The target is a beta/gamma crystallin domain-containing protein from Streptomyces.

Target sequence: MTSAALLTSLSLGATSASAINGVDCGPAEFLKLQVHDGAWGFEWCFANAGEYPFATILWATKIETGNNRVQWFGDGRWQPAQPIEKWTTFTWPNYPGGVRIDRIRIL

Starting nanobody, numbered sequentially along the chain: QVQLVESGGGLVRTGGSLRLSCAASGSISGRKYFKWYRQAPGLQREWIATIAGRVAPLYASSVEGRFTGSRENEETVYLYLNNLEPEDTAVYYCEVRVSSLERSYWGQGTQVTVSS

Predicted starting complex, target first:
Amino acid sequence: MTSAALLTSLSLGATSASAINGVDCGPAEFLKLQVHDGAWGFEWCFANAGEYPFATILWATKIETGNNRVQWFGDGRWQPAQPIEKWTTFTWPNYPGGVRIDRIRIL
Amino acid sequence: QVQLVESGGGLVRTGGSLRLSCAASGSISGRKYFKWYRQAPGLQREWIATIAGRVAPLYASSVEGRFTGSRENEETVYLYLNNLEPEDTAVYYCEVRVSSLERSYWGQGTQVTVSS
């Protein structure tokens, strides 16, 4: 009698192609961050599931999730615990200069 | 009249390298950030990099690890193309955006051709 465990090994998908990546900010379905480095404000945009580490200190003032569920890494943790849902504009009203963001995650 | 001048394109072999430059001329006030695009014949223009502020550039996945952007000053950026492949053959365009204006300025492009 063959074990059912053998069936799970046949589900090798091409999941390696799903890594989070930068994209141009035109389309609304992409994750869009409004960020700054203290002097310069700009937009970073992302697609596909995964984690993207920022090599430089950035502050985020707005997240627009588009067709993505999103968390950010700051203060040593992924936030918020319940991910920001698709098609959501998220801001920090108590922090007009934004919050430090070390990584972004699309789920 | 404001103009962007891309330069540095050329013919190289597979595995070769080029440095593209983009220089904005004319009177453009305000903080500027630059985007690089490329377009092969018959295809849509593809965004490949954004160079803004003093932070590391953001790259499209198709070029990350092989292309490196840098800013020389407020008016000039570079794009270093390494480990070039035939599929990198395209006209490369630079766009400058000014944060205080809702306007983009584009150059005429510089041709990059990668032979096998």
């Amino acid at each position: 009698m063959t074990s059912a465990a053998l069936l799970t090994s046949l589900s090798l998908g091409a999941t390696s192609a799903s890594a989070i990546n930068g994209v141009d900010c035109g389309p609304a379905e992409f994750l869009k961050l409004q960020v700054h480095d203290g002097a310069w404000g700009f937009e970073w945009c992302f697609a596909n599931a995964g984690e993207y580490p920022f090599a430089t200190i950035l502050w985020a003032t707005k997240i627009e999730t588009g067709n993505n569920r999103v968390q950010w890494f700051g203060d040593g943790r992924w936030q918020p615990a319940q991910p920001i849902e698709k098609w959501t504009t998220f801001t920090w009203p108590n922090y007009p200069g934004g919050v430090r963001i070390d990584r972004i995650r699309i789920l | 009249q404001v103009q962007l001048v891309e330069s540095g394109g050329g013919l190289v072999r597979t595995g070769g390298s080029l440095r593209l430059s983009c220089a904005a001329s004319g009177s453009i006030s305000g903080r500027k950030y630059f985007k690089w695009y490329r377009q092969a014949p018959g295809l849509q223009r593809e965004w490949i990099a954004t160079i803004a502020g003093r932070v590391a550039p953001l790259y499209a996945s198709s070029v990350e690890g092989r292309f490196t952007g840098s800013r020389e000053n407020e008016e000039t950026v570079y794009l270093y193309l390494n480990n070039l492949e035939p599929e990198d053959t395209a006209v490369y365009y630079c766009e400058v955006r000014v944060s205080s204006l809702e306007r983009s300025y584009w150059g005429q492009g510089t041709q990059v051709t990668v032979s096998s």

All structures and binding outcomes here are computer predictions, not measurements.

## Variant 1: Arg31Tyr and Ala56Gly

In the starting design, our first baseline, the binder's CDR1 residue Arg31 rests against target Trp40, and the backbone of Ala56 in CDR2 hydrogen-bonds to target Thr56. What happens when Arg31Tyr and Ala56Gly are made together?

The result is a large predicted loss, and the baseline stands. The variant has no reliable docking position, and this pair alone cannot show which change is responsible.

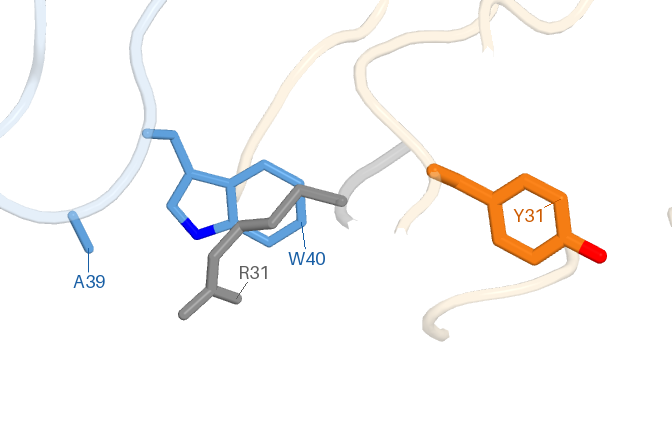
Arg31Tyr overlaid on the baseline pose near target Ala39 and Trp40, with the old side chain gray, the new one orange and target residues blue. These views use one predicted model apiece and draw its polar contacts as dashes; the discussion ignores those that don't recur across predictions.

## Variant 2: Ala56Gly

Binder Ala56 bonds to target Thr56 through its backbone, which glycine also has. What does Ala56Gly do alone?

Computed binding goes down, so Ala56 stays. Again the binding arrangement is uncertain. Glycine allows more backbone conformations, which may loosen the loop that presents this hydrogen bond.

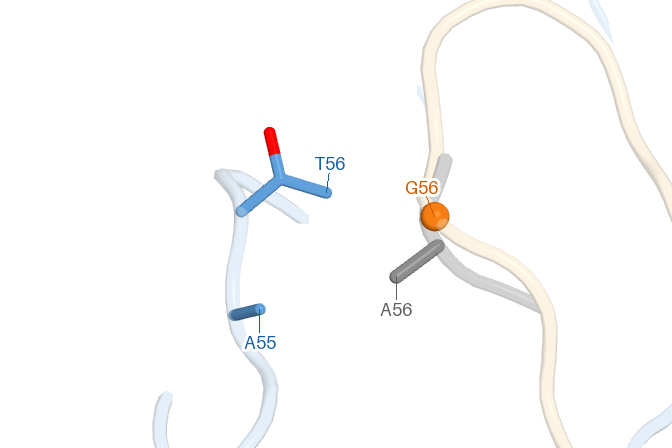
Ala56Gly beside target Ala55 and Thr56.

## Variant 3: Gly53Ala

Gly53, in the binder's CDR2, only grazes target Asp37 and Trp40. How does Gly53Ala, an added methyl group, fare?

It is expected to reduce affinity and is not kept. Ala53 packs against target Trp40, and binder Tyr33 meets target Phe42, but framework residues Ser61 and Arg71 lose touch with target Asn21 and Trp40, respectively. The methyl may shift how the binder sits.

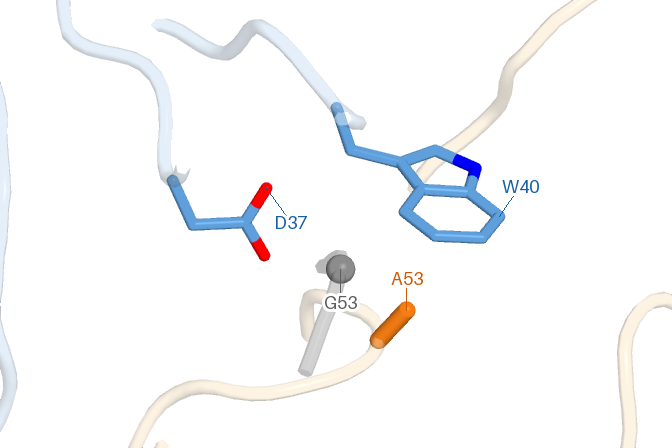
Gly53Ala with target Asp37 and Trp40.

## Variant 4: Thr50Tyr and Tyr59Asn

In CDR2, binder Thr50 lies against target Trp44, while Tyr59 brushes target Gly22. What follows from combining Thr50Tyr with Tyr59Asn?

Predicted binding is greatly reduced, and both changes are dropped. No dependable pose emerges. Tyrosine could crowd the Trp44 surface, or asparagine could remove support from the loop, but the effects cannot be separated.

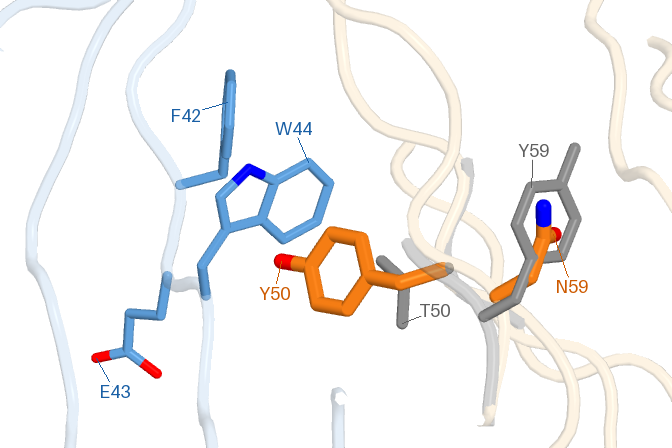
Thr50Tyr and Tyr59Asn overlaid on the baseline pose, with target Phe42, Glu43 and Trp44.

## Variant 5: Lys32Ile

The binder's Lys32, in CDR1, makes only glancing contact with target Trp40. What is the effect of Lys32Ile?

This is a predicted gain, and the variant becomes the baseline. The Ile32 backbone hydrogen-bonds to target Trp40. Binder Tyr33 now packs against target Phe42, Tyr37 packs against target Asp24, and Ser99 bonds to the backbone of target Gly41. Contacts from binder Val55 to target Leu58 and from Ser61 to target Asn21 disappear. Since the bond at position 32 uses the backbone, branched isoleucine probably helps by shaping the loop.

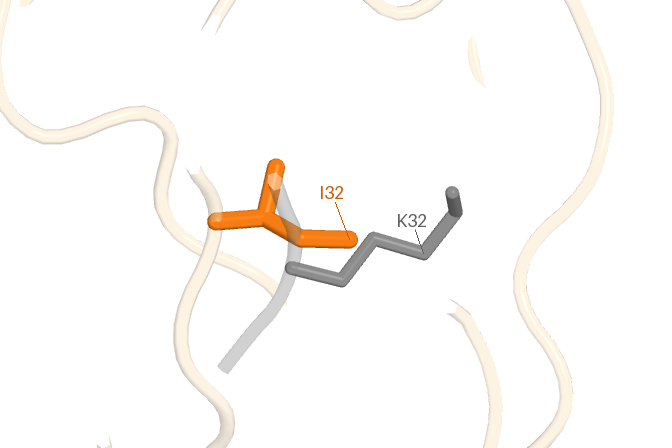
Lys32Ile, with no target residue close enough to be drawn.

## Variant 6: Tyr33Arg

The ring of binder Tyr33, also in CDR1, now lies against target Phe42. How does the design respond to Tyr33Arg?

Computed binding goes up sharply, and Arg33 joins Ile32 in the baseline. Arginine makes no consistent target contact, and the hydrogen bonds from binder Ile32 and Ser99 are lost. However, binder Val55 regains target Leu58, Ser61 regains target Asn21, and Ala56 makes its backbone bond to target Thr56. Removing the ring may let CDR2 seat better, though the contacts do not fully explain so large a gain.

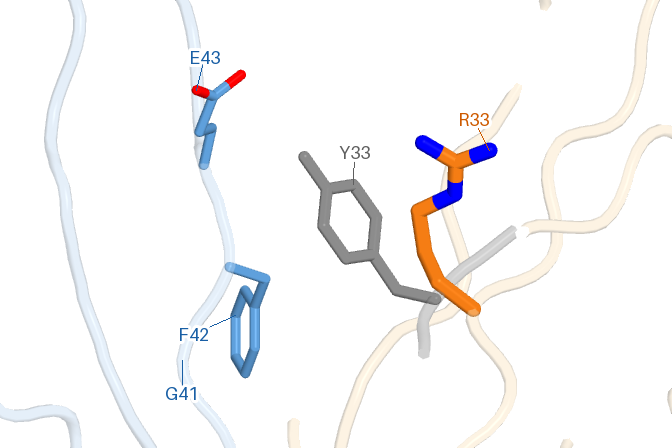
Tyr33Arg near target Gly41, Phe42 and Glu43.

## Variant 7: Leu58Lys

Binder Leu58, in CDR2, nestles among target Gly22, Trp44, Phe46 and Tyr52. What does Leu58Lys do here?

It is expected to reduce affinity severely, so leucine remains. The variant finds no convincing pose. This patch is largely aromatic, and lysine probably gives up well-fitted nonpolar packing while bringing a charge that is costly to bury.

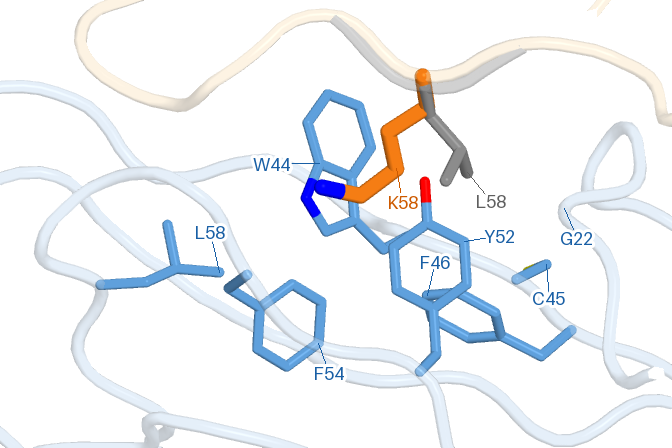
Leu58Lys overlaid on the baseline pose, amid target residues including Gly22, Trp44, Phe46 and Tyr52.

## Variant 8: Gly53Thr

In the current baseline, binder Gly53 lightly touches target Asp37 and Phe42. How does Gly53Thr affect binding?

A large predicted loss rules it out, and the binder's placement becomes uncertain. Threonine could in principle hydrogen-bond to aspartate, but as with alanine, the position seems to lack room for a side chain or to need glycine's backbone angles.

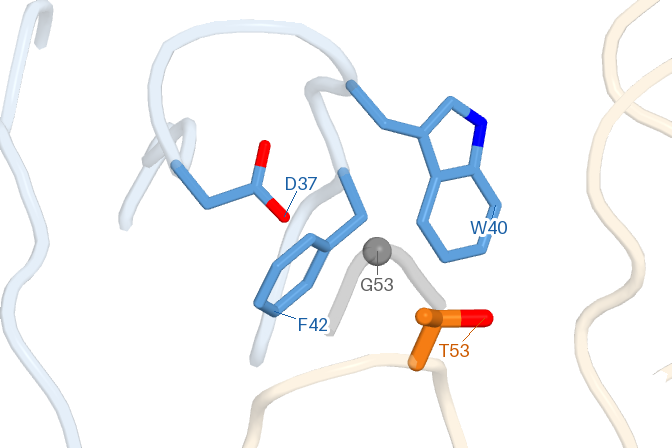
Gly53Thr with target Asp37, Trp40 and Phe42.

## Variant 9: Ala52Gly

The methyl group of binder Ala52, in CDR2, sits against target Phe42. What comes of removing it with Ala52Gly?

Computed binding goes down steeply, and alanine is retained. Gly52 only skims target Trp40 and Phe42. Binder Ala56 also loses its bond to target Thr56, and Ser61 leaves target Asn21. The methyl likely both fills space against the ring and steadies the loop.

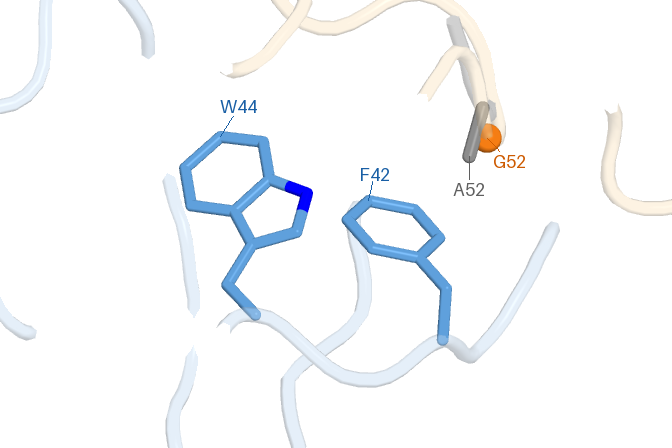
Ala52Gly beside target Phe42 and Trp44.

## Variant 10: Thr50Tyr and Ala56Thr

Binder Thr50 contacts target Trp44, and binder Ala56 has its backbone bond to target Thr56. How do Thr50Tyr and Ala56Thr perform together?

Predicted binding is much reduced, and neither is kept. Tyr50 reaches target Phe42 as well as Trp44, the bond at position 56 survives, and binder Ala52 picks up target Trp40. Yet binder Arg54 loses its backbone bond to target Asp37, and Val55 loses target Leu58. The added bulk may displace CDR2, although neither change can be blamed individually.

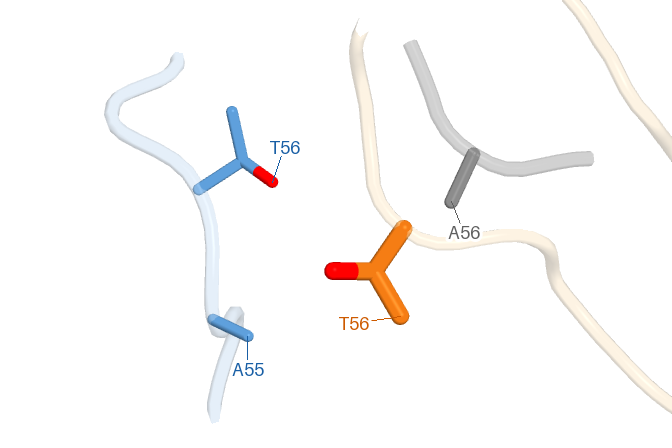
Ala56Thr next to target Ala55 and Thr56.

## Variant 11: Tyr59Thr

Binder Tyr59 has just a marginal contact with target Gly22. What happens with the smaller side chain of Tyr59Thr?

The predicted loss is large, so the baseline holds. Thr59 grazes Gly22 much as tyrosine does, but binder Ala56 no longer bonds to target Thr56. This suggests that the tyrosine matters indirectly, perhaps by bracing CDR2.

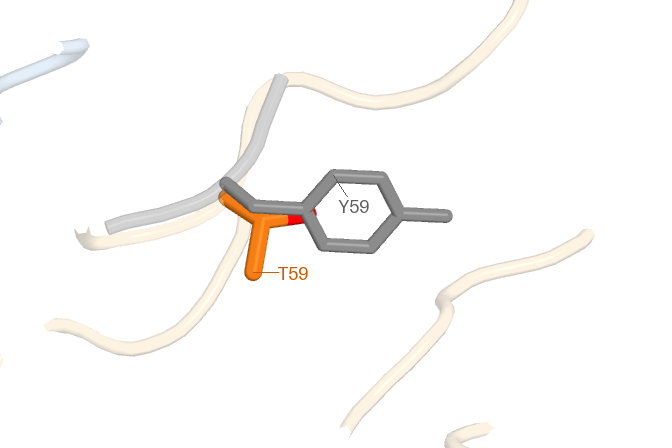
Tyr59Thr, with no target residue near enough to appear.

## Variant 12: Val55Asn

In CDR2, binder Val55 packs against target Phe42, Thr56 and Leu58. How does the polar change Val55Asn compare?

It is expected to reduce affinity greatly and is set aside. Asn55 contacts target Trp44 and Leu58 and hydrogen-bonds to target Thr56, but the Phe42 packing and binder Ala56's backbone bond are gone. The new bond apparently cannot make up for valine's fit on a mostly hydrophobic surface.

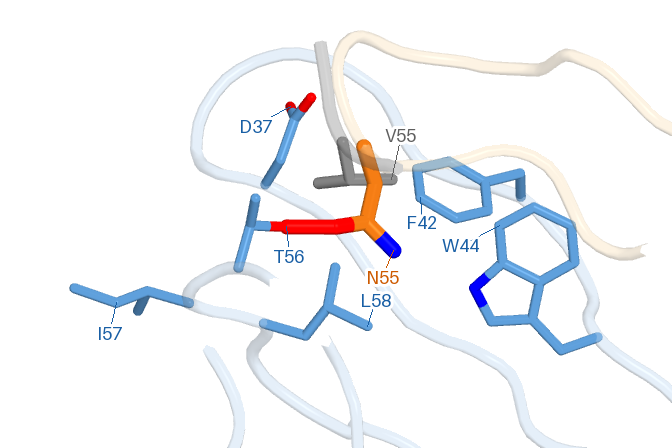
Val55Asn among target Asp37, Phe42, Trp44, Thr56, Ile57 and Leu58.

## Variant 13: Arg31Met

Binder Arg31 lies against target Trp40. What does Arg31Met, which removes the charge, do?

Predicted binding is essentially unchanged, and the baseline keeps arginine. Met31 packs against the same tryptophan, suggesting that a long, flexible side chain is enough and the charge adds little.

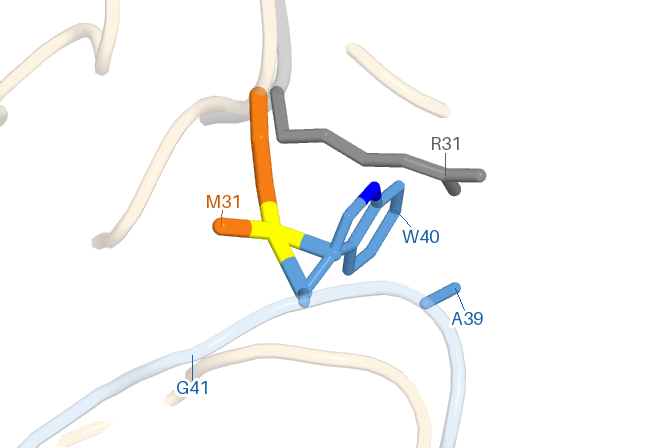
Arg31Met with target Ala39, Trp40 and Gly41.

## Variant 14: Leu58Ile

Binder Leu58 touches target Gly22, Trp44, Phe46 and Tyr52. What is the outcome of Leu58Ile, a change to its isomer?

Computed binding falls a long way, and leucine stays. No trustworthy pose is found. Isoleucine is similarly hydrophobic but branches closer to the backbone, so this site appears to select for shape as well as nonpolar character.

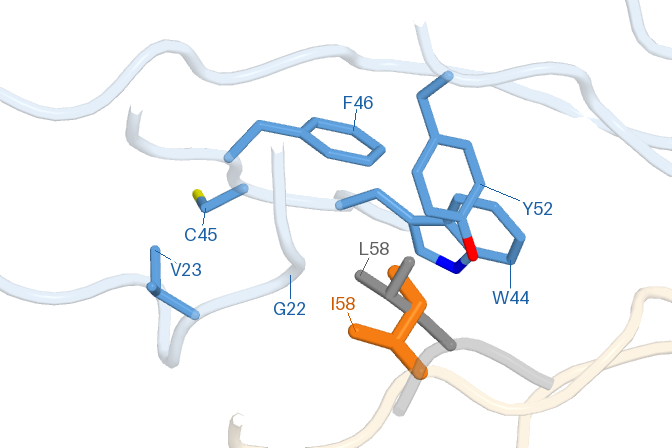
Leu58Ile surrounded by target Gly22, Val23, Trp44, Cys45, Phe46 and Tyr52.

## Variant 15: Tyr59Arg

Binder Tyr59 still only brushes target Gly22. How does Tyr59Arg, with its long, charged side chain, behave?

It brings a large predicted loss and is discarded. As with threonine, the faint Gly22 contact persists while binder Ala56 loses its bond to target Thr56. Two very different replacements giving the same pattern strengthen the inference that tyrosine supports the loop.

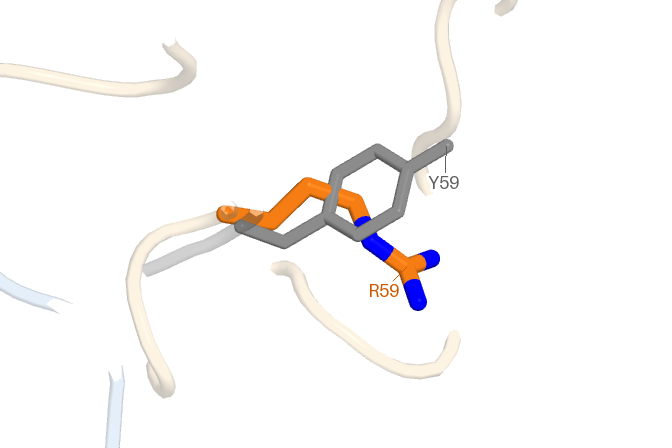
Tyr59Arg, with no target residue within drawing distance.

## Variant 16: Arg31Phe

Arg31Phe puts a ring where binder Arg31 meets target Trp40. Which way does binding move?

Predicted binding is reduced, so Arg31 remains. Phe31 still packs against Trp40, and the contacts offer no clear explanation. A rigid ring may adapt less well than arginine or methionine, which would also be consistent with the earlier Tyr31 pair.

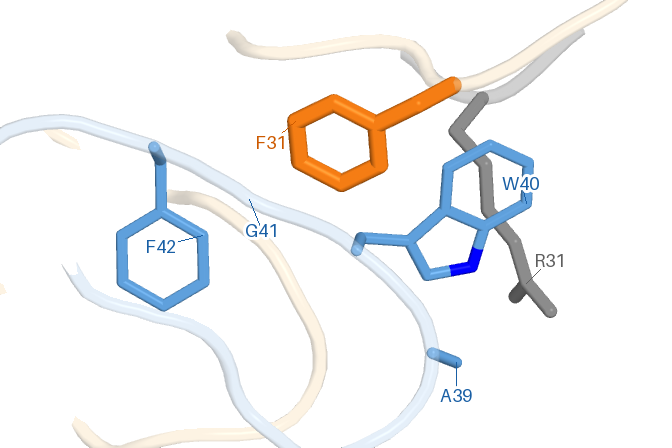
Arg31Phe near target Ala39, Trp40, Gly41 and Phe42.

## Variant 17: Gly53Trp

Binder Gly53 just reaches target Asp37 and Phe42. What happens when Gly53Trp introduces the largest side chain?

Computed binding goes down heavily, and glycine is retained. The variant has no well-defined docking position. The indole probably cannot be accommodated without distorting CDR2 or pushing it off the target.

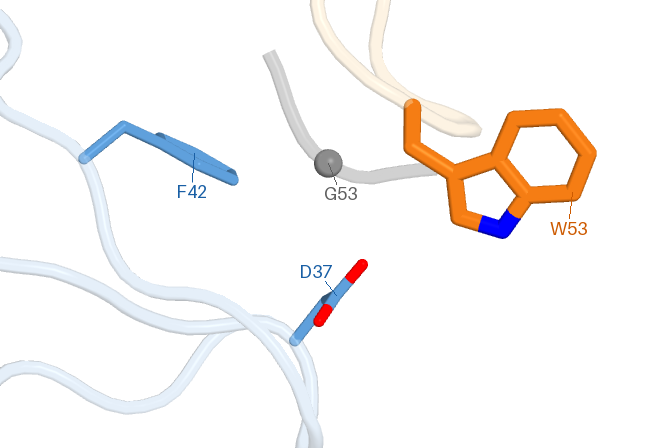
Gly53Trp beside target Asp37 and Phe42.

## Variant 18: Gly53Ala

The baseline has acquired Ile32 and Arg33 since Gly53Ala was first tried, and binder Gly53 now skims target Asp37 and Phe42. What does the change do in this setting?

This time the predicted loss is large, and the baseline again stands. No reliable pose remains. With even a methyl disfavored in both backgrounds, the position seems to require glycine's small size or backbone freedom.

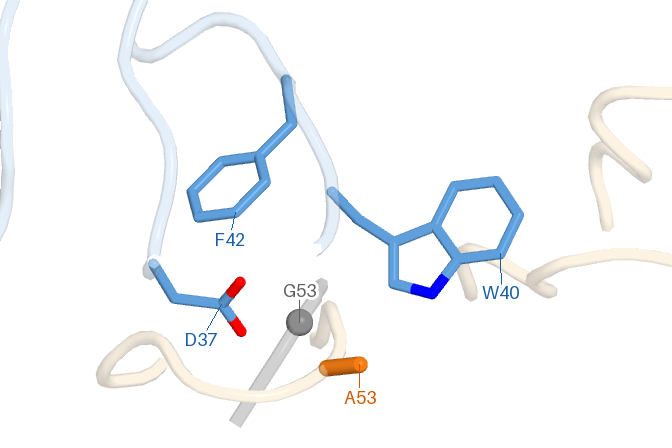
Gly53Ala overlaid on the baseline pose, with target Asp37, Trp40 and Phe42.

## Variant 19: Arg33Asn and Thr50His

Binder Arg33 has no lasting target contact, and Thr50 rests against target Trp44. What do Arg33Asn and Thr50His do together?

Predicted binding is improved, and both changes enter the baseline. Asn33 hydrogen-bonds to target Trp40 and the backbone of target Gly41. His50 keeps the Trp44 packing and adds a bond to the backbone of target Glu43. Binder Ile32 recovers its backbone bond to Trp40, while Val55 loses target Leu58 and Ser61 loses target Asn21. Both new side chains seem suited to the polar groups along this target strand, and histidine is more compact than the tyrosine tried at 50. Neither change is tested alone, so the credit belongs to the pair.

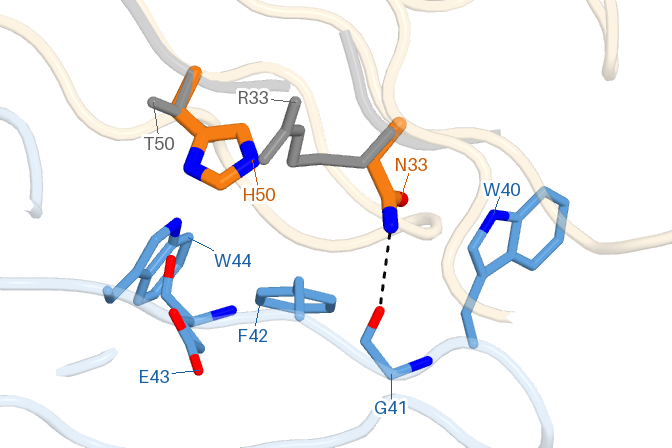
Thr50His and Arg33Asn, with the old binder overlaid on the new pose, along target Trp40, Gly41, Phe42, Glu43 and Trp44.

## What the predictions favor

The best design carries Lys32Ile, Tyr33Asn (by way of arginine) and Thr50His. Its interface is modelled with confidence, and its predicted binding is far better than the start's.

Its sequence is: QVQLVESGGGLVRTGGSLRLSCAASGSISGRINFKWYRQAPGLQREWIAHIAGRVAPLYASSVEGRFTGSRENEETVYLYLNNLEPEDTAVYYCEVRVSSLERSYWGQGTQVTVSS

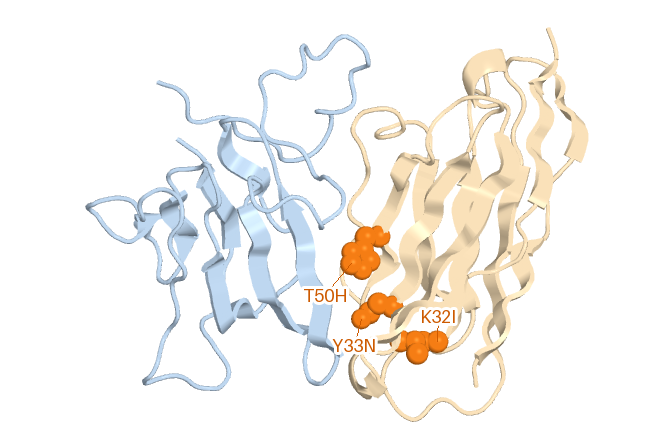
The whole final complex, with the target pale blue, the binder pale orange and side chains that differ from the start as orange spheres.

The predictions favor a closely fitted CDR2 against the target's aromatic strand residues. Binder position 58 wants leucine against Gly22, Trp44, Phe46 and Tyr52. Position 55 favors nonpolar valine against Phe42 and Trp44, and position 52 favors alanine against Phe42. Binder Gly53, Ala56 and Tyr59 appear to maintain the loop, whose backbone bonds to target Asp37 and Thr56.

Along target residues 40 to 43, the favored combination is compact hydrogen-bonding side chains at binder positions 33 and 50, with isoleucine at 32 and a flexible arginine or methionine at 31 against Trp40. The model also has binder Lys35 forming a salt bridge and Tyr37 a hydrogen bond with target Asp24, Trp47 covering target residues 22 to 24, and Arg71 and Glu74 touching Trp40, though these positions are never varied.

The predictions argue against any side chain at binder position 53, glycine at 52 or 56, a polar residue at 55, and replacing Leu58 or Tyr59. Aromatic rings at 31 and tyrosine at 33 are also disfavored, as is tyrosine at 50, although that is seen only alongside other changes.